Scientist: The target is the ParE-like toxin of a type II ParDE toxin-antitoxin system from Prosthecobacter.

Target sequence: MKVAYHAEAQNDFNEIMATLEDISEQHADQFEKEFQQELSKAQKNPFHFHRLTNSSNKRRANIKRYHHHFIYEVDEIANEIRILIIKHDRRHPSYGLNRRWPEV

Starting minibinder: MSEALRYVEEGKRLLKDFEKSPAPPSPEAVKLIEKVREALGELIKALSKKDSKPPRRAYRRFKFLHEVAKSEQQRLRRRRRQ

Co-folded model of the target and the binder:
Amino acid sequence: MKVAYHAEAQNDFNEIMATLEDISEQHADQFEKEFQQELSKAQKNPFHFHRLTNSSNKRRANIKRYHHHFIYEVDEIANEIRILIIKHDRRHPSYGLNRRWPEV
Amino acid sequence: MSEALRYVEEGKRLLKDFEKSPAPPSPEAVKLIEKVREALGELIKALSKKDSKPPRRAYRRFKFLHEVAKSEQQRLRRRRRQ
């Protein structure tokens, strides 16, 4: 499937990069690599990753080394996964869940 | 270097395509277009410095922003076909 991003995910990415860049450039590069690896898994097997709750249309993919995850939705009609949130595992569970896609 | 220049050219084309869109962009798309314009300006400025590499950090942010903006452009194109 193709990848689409919520516009607010840009701010998520920028915050994560700023934090990791303060540690080292190598950590920022490695995070990008591992994010793309997990993203590719979600593209190949969109329903592989667990739902946030049993009734949710949102799924969580872990970037385990860095203790981050991204939350996405599957849009089968558009043939894409829709990345809603990228956040640290310790961030409040409700962070970003109120984001709305412009089409609906 | 060539990858950074490719992103600059793709970013310019992305902005031109948004300007030519017959459908009015959403408020979210307007904000995204402004972010792309600002980030592209920063990248061009960095690349125009003699013997300078593009700032690694600005380049990371532009690469991601470009993907976010491309997905919004594709949504707008789908609406126009309907």

Nothing here is measured in a lab: structures and effects alike are computed predictions. What does the binder substitution R60->I do?

Colleague: It is predicted to weaken binding greatly. R60, on the binder's third helix, forms salt bridges with target E21, E25, D29 and E32. Isoleucine cannot pair with that acidic cluster, and the mutant has no reliable placement.

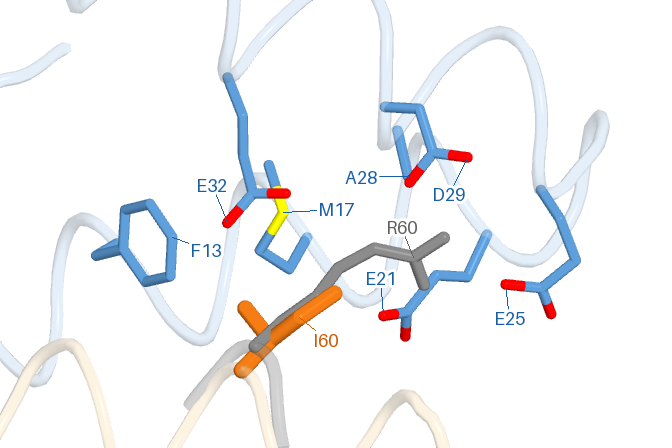
R60->I overlaid on the earlier pose, with the old side chain gray, the new one orange and target residues, including E21, E25, D29 and E32, blue. Each close-up shows one of several predicted models, with close polar atoms joined by dashes; a bond that most other predictions lack is treated as absent in the text.

Scientist: And the larger R60->F?

Colleague: This mutant is also far less likely to bind, by the model. Its position is uncertain, but bulk apparently cannot replace charge.

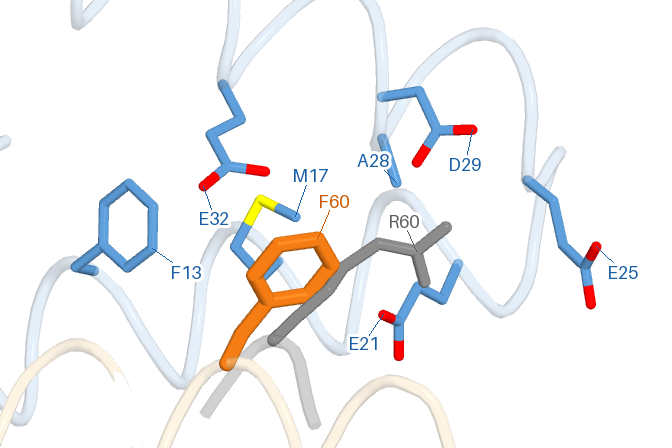
R60->F near target F13, M17, E25 and E32.

Scientist: What about R56->M + R57->I + F64->L + E67->K, all on helix 3?

Colleague: It is predicted to bind much worse, with no dependable pose. It gives up R57's salt bridges to target E21 and E25, and the F64 ring that nestles among target Y5, F13, F35 and I86. Either loss could matter.

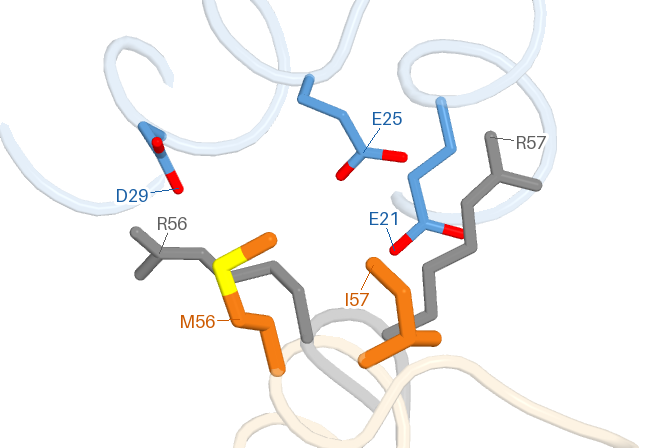
R56->M + R57->I overlaid on the earlier pose, beside target E21, E25 and D29.

Scientist: How does R57->S + L65->A + V68->I + S71->T fare?

Colleague: It is expected to be a weaker binder. S57 keeps only a hydrogen bond to target E21, A65 stops packing against target Q10, and T71 loses the hydrogen bond to target Y5's backbone. New contacts, including I68 against target Q10, apparently fail to compensate.

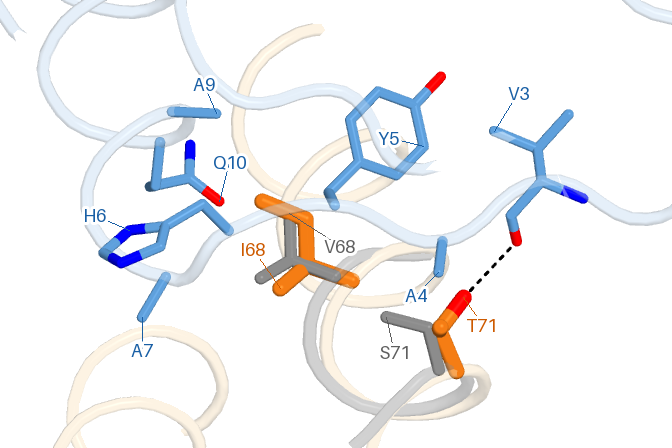
V68->I + S71->T near target A4, Y5 and Q10.

Scientist: What does the polar R60->Q give?

Colleague: It is predicted to destabilize the complex severely, leaving no trustworthy arrangement. Glutamine can donate hydrogen bonds but is neutral, like isoleucine and phenylalanine, suggesting that this site needs arginine's charge or reach.

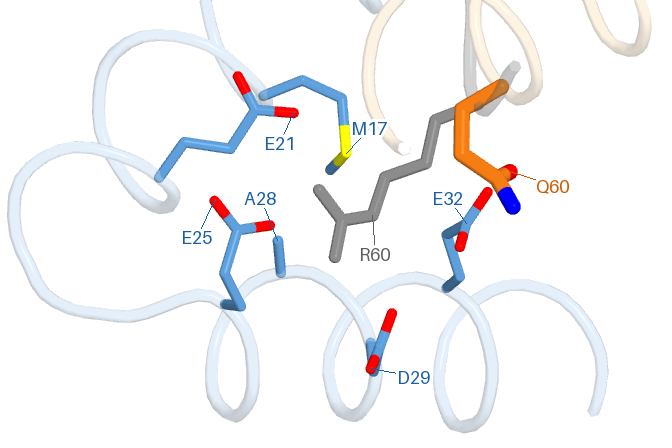
R60->Q overlaid on the earlier pose, among target E21, E25, D29 and E32.

Scientist: And S71->Y, further along helix 3?

Colleague: The mutant is predicted to bind worse. Tyrosine still touches target A4, but the hydrogen bond to target Y5's backbone goes, as does binder R60's salt bridge to target E32. A short side chain probably suits this strand better.

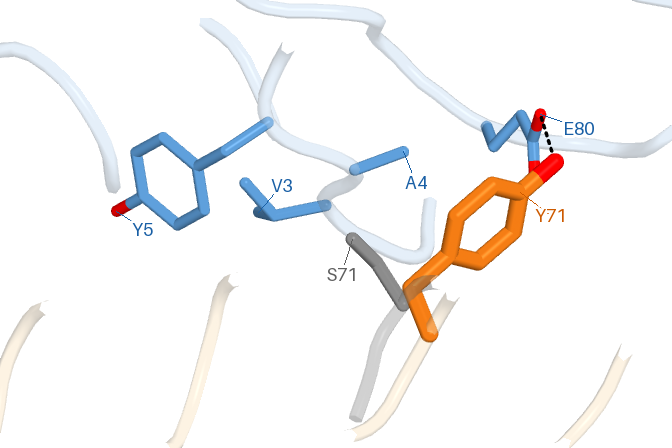
S71->Y beside target V3, A4, Y5 and E80.

Scientist: What happens with K35->E + R56->W + F64->Y + R75->L?

Colleague: Binding is predicted to weaken sharply, and the model cannot place the binder reliably. K35, on helix 2, originally hydrogen-bonds to target N11. Reversing its charge could hurt, as could putting a hydroxyl into F64's largely nonpolar pocket, but neither is isolated.

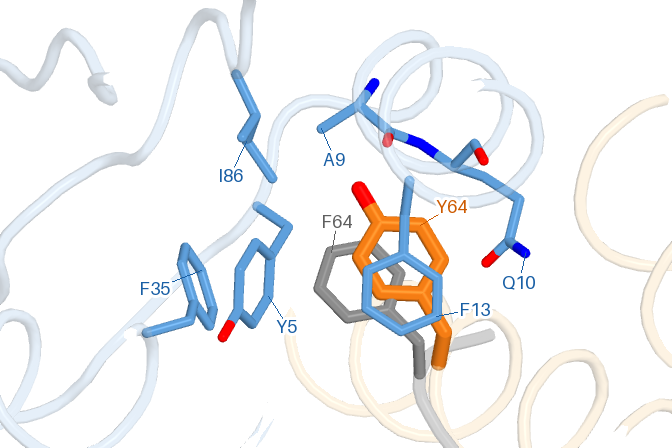
F64->Y overlaid on the earlier pose, among target Y5, F13, F35 and I86.

Scientist: How about A29->V + S71->T + E72->Y + R79->K?

Colleague: This is predicted to strengthen binding, and all four carry forward in the best design so far. Where E72 only grazes target P102, Y72 packs against target A7 and P102 and hydrogen-bonds to the backbone of Y5 and A7. V29, on helix 2, and K79 reach target V104, while T71 retains the bond to Y5. Binder S26 and E28 also engage the target's tail. Tyrosine's ring and hydroxyl look useful, but the credit belongs to the set.

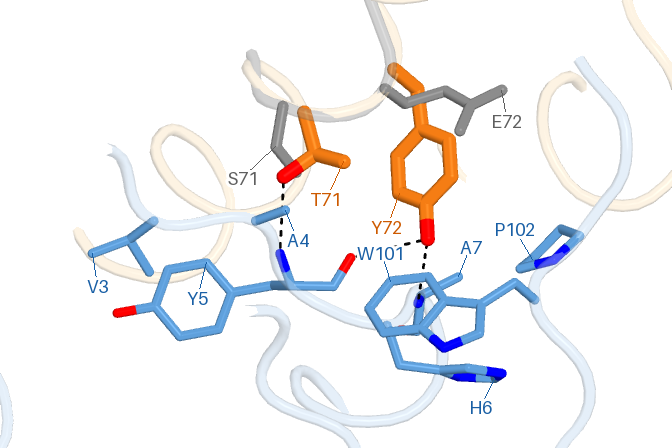
E72->Y + S71->T near target A4, Y5, A7 and P102.

Scientist: On that background, what does P55->L do?

Colleague: It is predicted to stabilize the complex, so it joins the best design so far. Neither residue steadily touches the target, though binder K53 gains contact with target E25, and binder E67 with target Y5. The benefit may be indirect, since leucine generally suits a helix better than proline.

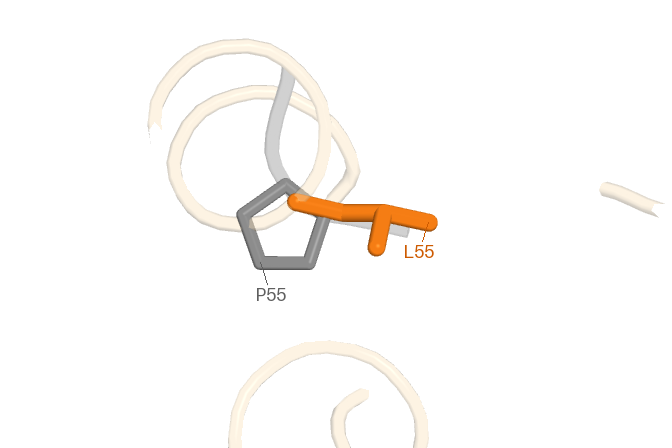
P55->L, with no target residue close enough to draw.

Scientist: And K35->M?

Colleague: By the model, it is less likely to bind. Methionine trades the hydrogen bond to target N11 for packing against target Q10, and binder loop residue S26 loses contacts with the tail. A polar tip seems preferable here.

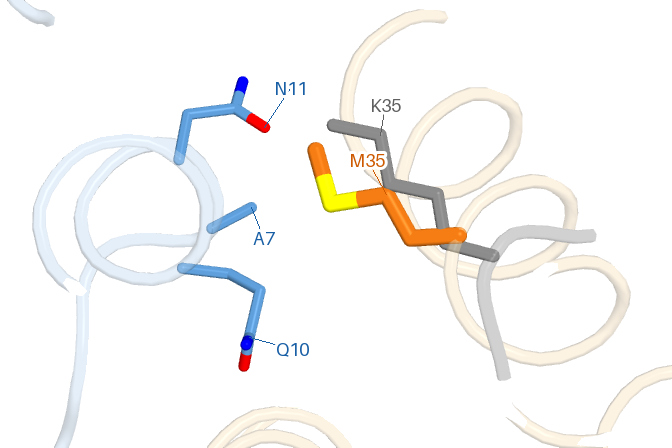
K35->M beside target A7, Q10 and N11.

Scientist: What about Y72->W?

Colleague: That substitution is predicted to weaken binding. Tryptophan lies against target W101 and P102 and keeps the bond to Y5, but loses both packing and hydrogen bonding with target A7. Tyrosine's hydroxyl probably fits this backbone better.

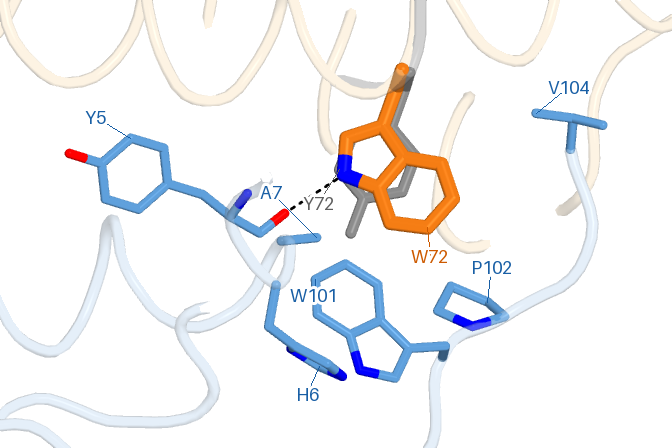
Y72->W near target Y5, A7, W101 and P102.

Scientist: What comes of E42->D + F62->H + L65->M + R75->M?

Colleague: A much weaker binder is expected. Positions 42 and 62 make no lasting target contact, while M65 and M75 preserve contacts with target Q10 and V104. Binder S26 loses tail contacts, but the interface does not readily explain so large a drop.

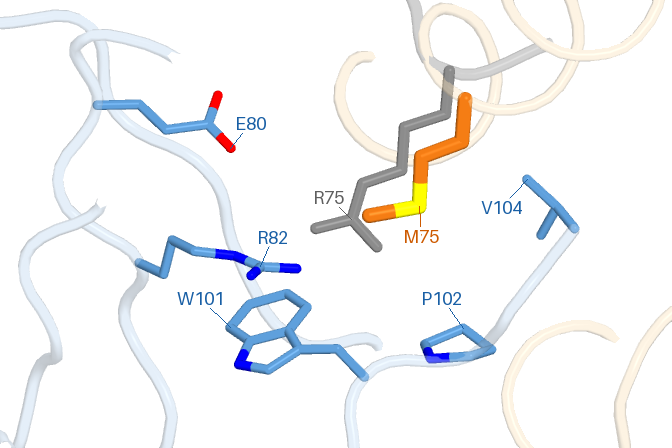
R75->M near target R82, W101 and V104.

Scientist: And E28->F + K53->D + R57->K + L65->Y?

Colleague: It is predicted to bind far worse, with no credible pose. D53 may repel target E25, and K57 may not reproduce arginine's bonding. The new rings could also crowd target P102 and Q10, which E28 and L65 touch. These effects cannot be separated.

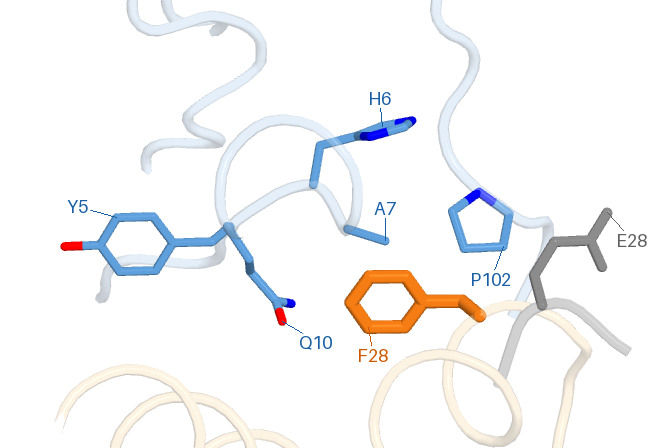
E28->F near target A7, Q10 and P102.

Scientist: What does E28->V do alone?

Colleague: Predicted binding is essentially unchanged, and the best design so far keeps E28. Both side chains rest against target P102, so the charge appears dispensable.

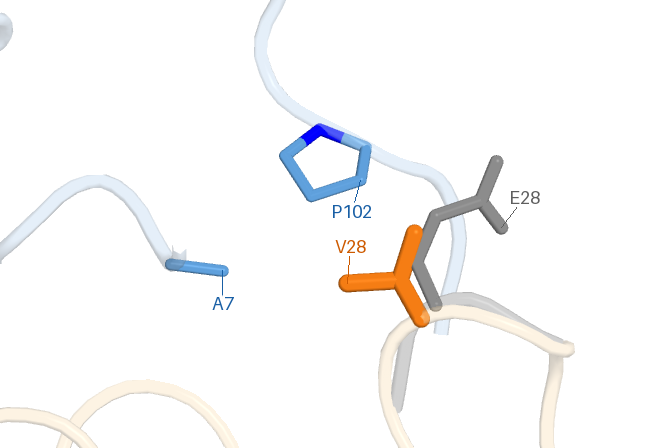
E28->V beside target A7 and P102.

Scientist: How does R57->L + R60->L + L65->P + L76->I fare?

Colleague: It is predicted to destabilize the complex greatly, and its placement is unresolved. Two arginines facing the target's acidic cluster disappear, and proline may distort helix 3 beside target Q10. Any effect on L76's contact with target V104 is unknown.

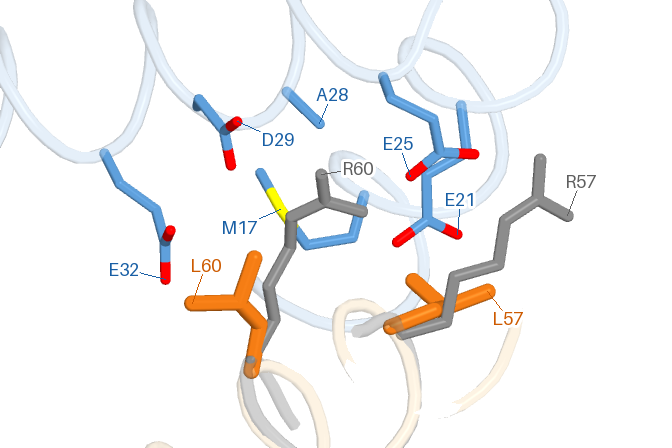
R60->L + R57->L overlaid on the earlier pose, near target E21, E25, D29 and E32.

Scientist: What about R61->F + E67->M + Q74->D + K79->Y?

Colleague: The model makes it far less likely to bind. F61 touches target N14 but forfeits the salt bridge to target E21. M67 and Y79 pack against target Y5 and V104, and D74 makes no stable contact. Losing positive charge is a plausible cause.

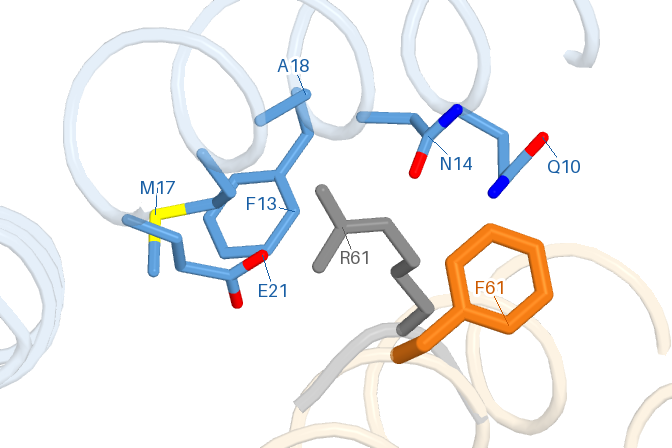
R61->F near target N14, M17 and E21.

Scientist: And K63->H + Y72->A + Q74->K + R75->H?

Colleague: This is expected to be a far weaker binder. H63 loses the salt bridge to target E32, and A72 loses all of tyrosine's contacts. H75 still touches target V104. K74 pairs with target E80 but sits near the target's positive K2, which may offset that gain.

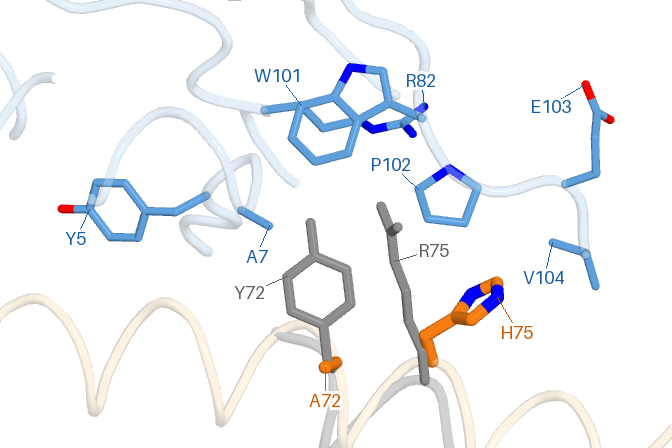
R75->H + Y72->A near target Y5, A7, P102 and V104.

Scientist: What happens with K63->N + F64->Y + E67->F + R75->L?

Colleague: Binding is predicted to weaken drastically, with no reliable structure. The charge facing target E32 goes, and side chains touching target Y5 and V104 change. Both mutants carrying F64->Y fare badly, but both also carry R75->L and other substitutions, so the cause remains open.

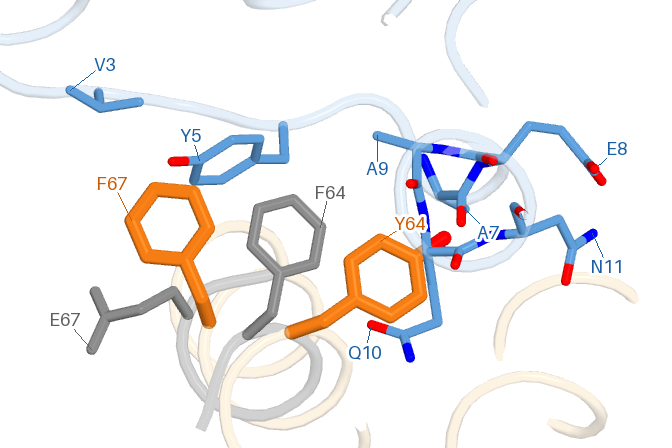
F64->Y + E67->F overlaid on the earlier pose, near target Y5, A9 and Q10.

Scientist: Which design is best overall?

Colleague: The one carrying A29->V + P55->L + S71->T + E72->Y + R79->K. It is predicted to bind far better than the start, with a confidently modelled interface.

Final sequence: MSEALRYVEEGKRLLKDFEKSPAPPSPEVVKLIEKVREALGELIKALSKKDSKPLRRAYRRFKFLHEVAKTYQQRLRRKRRQ

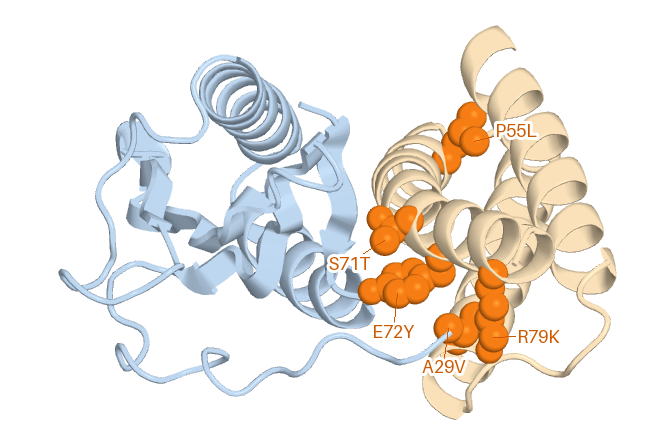
The final complex, with the target pale blue, the binder pale orange and side chains that differ from the start as orange spheres.

Scientist: So what does this target want from a binder?

Colleague: The predictions favor a helix presenting positive side chains to target E21, E25, D29 and E32. Binder R60 has the clearest support, while evidence for R57, R61 and K63 comes from combined substitutions. Further along, they favor keeping F64 in its nonpolar pocket, a small hydroxyl side chain at 71, and tyrosine at 72 to bond with the target's backbone. Binder K35 supplies a polar contact to target N11, and binder S26, V29 and L76 hold the target's tail. Leucine is preferred over proline at 55.

The predictions argue against neutralizing R60, putting tyrosine at 71 or tryptophan at 72, and trading K35's hydrogen bond for nonpolar packing.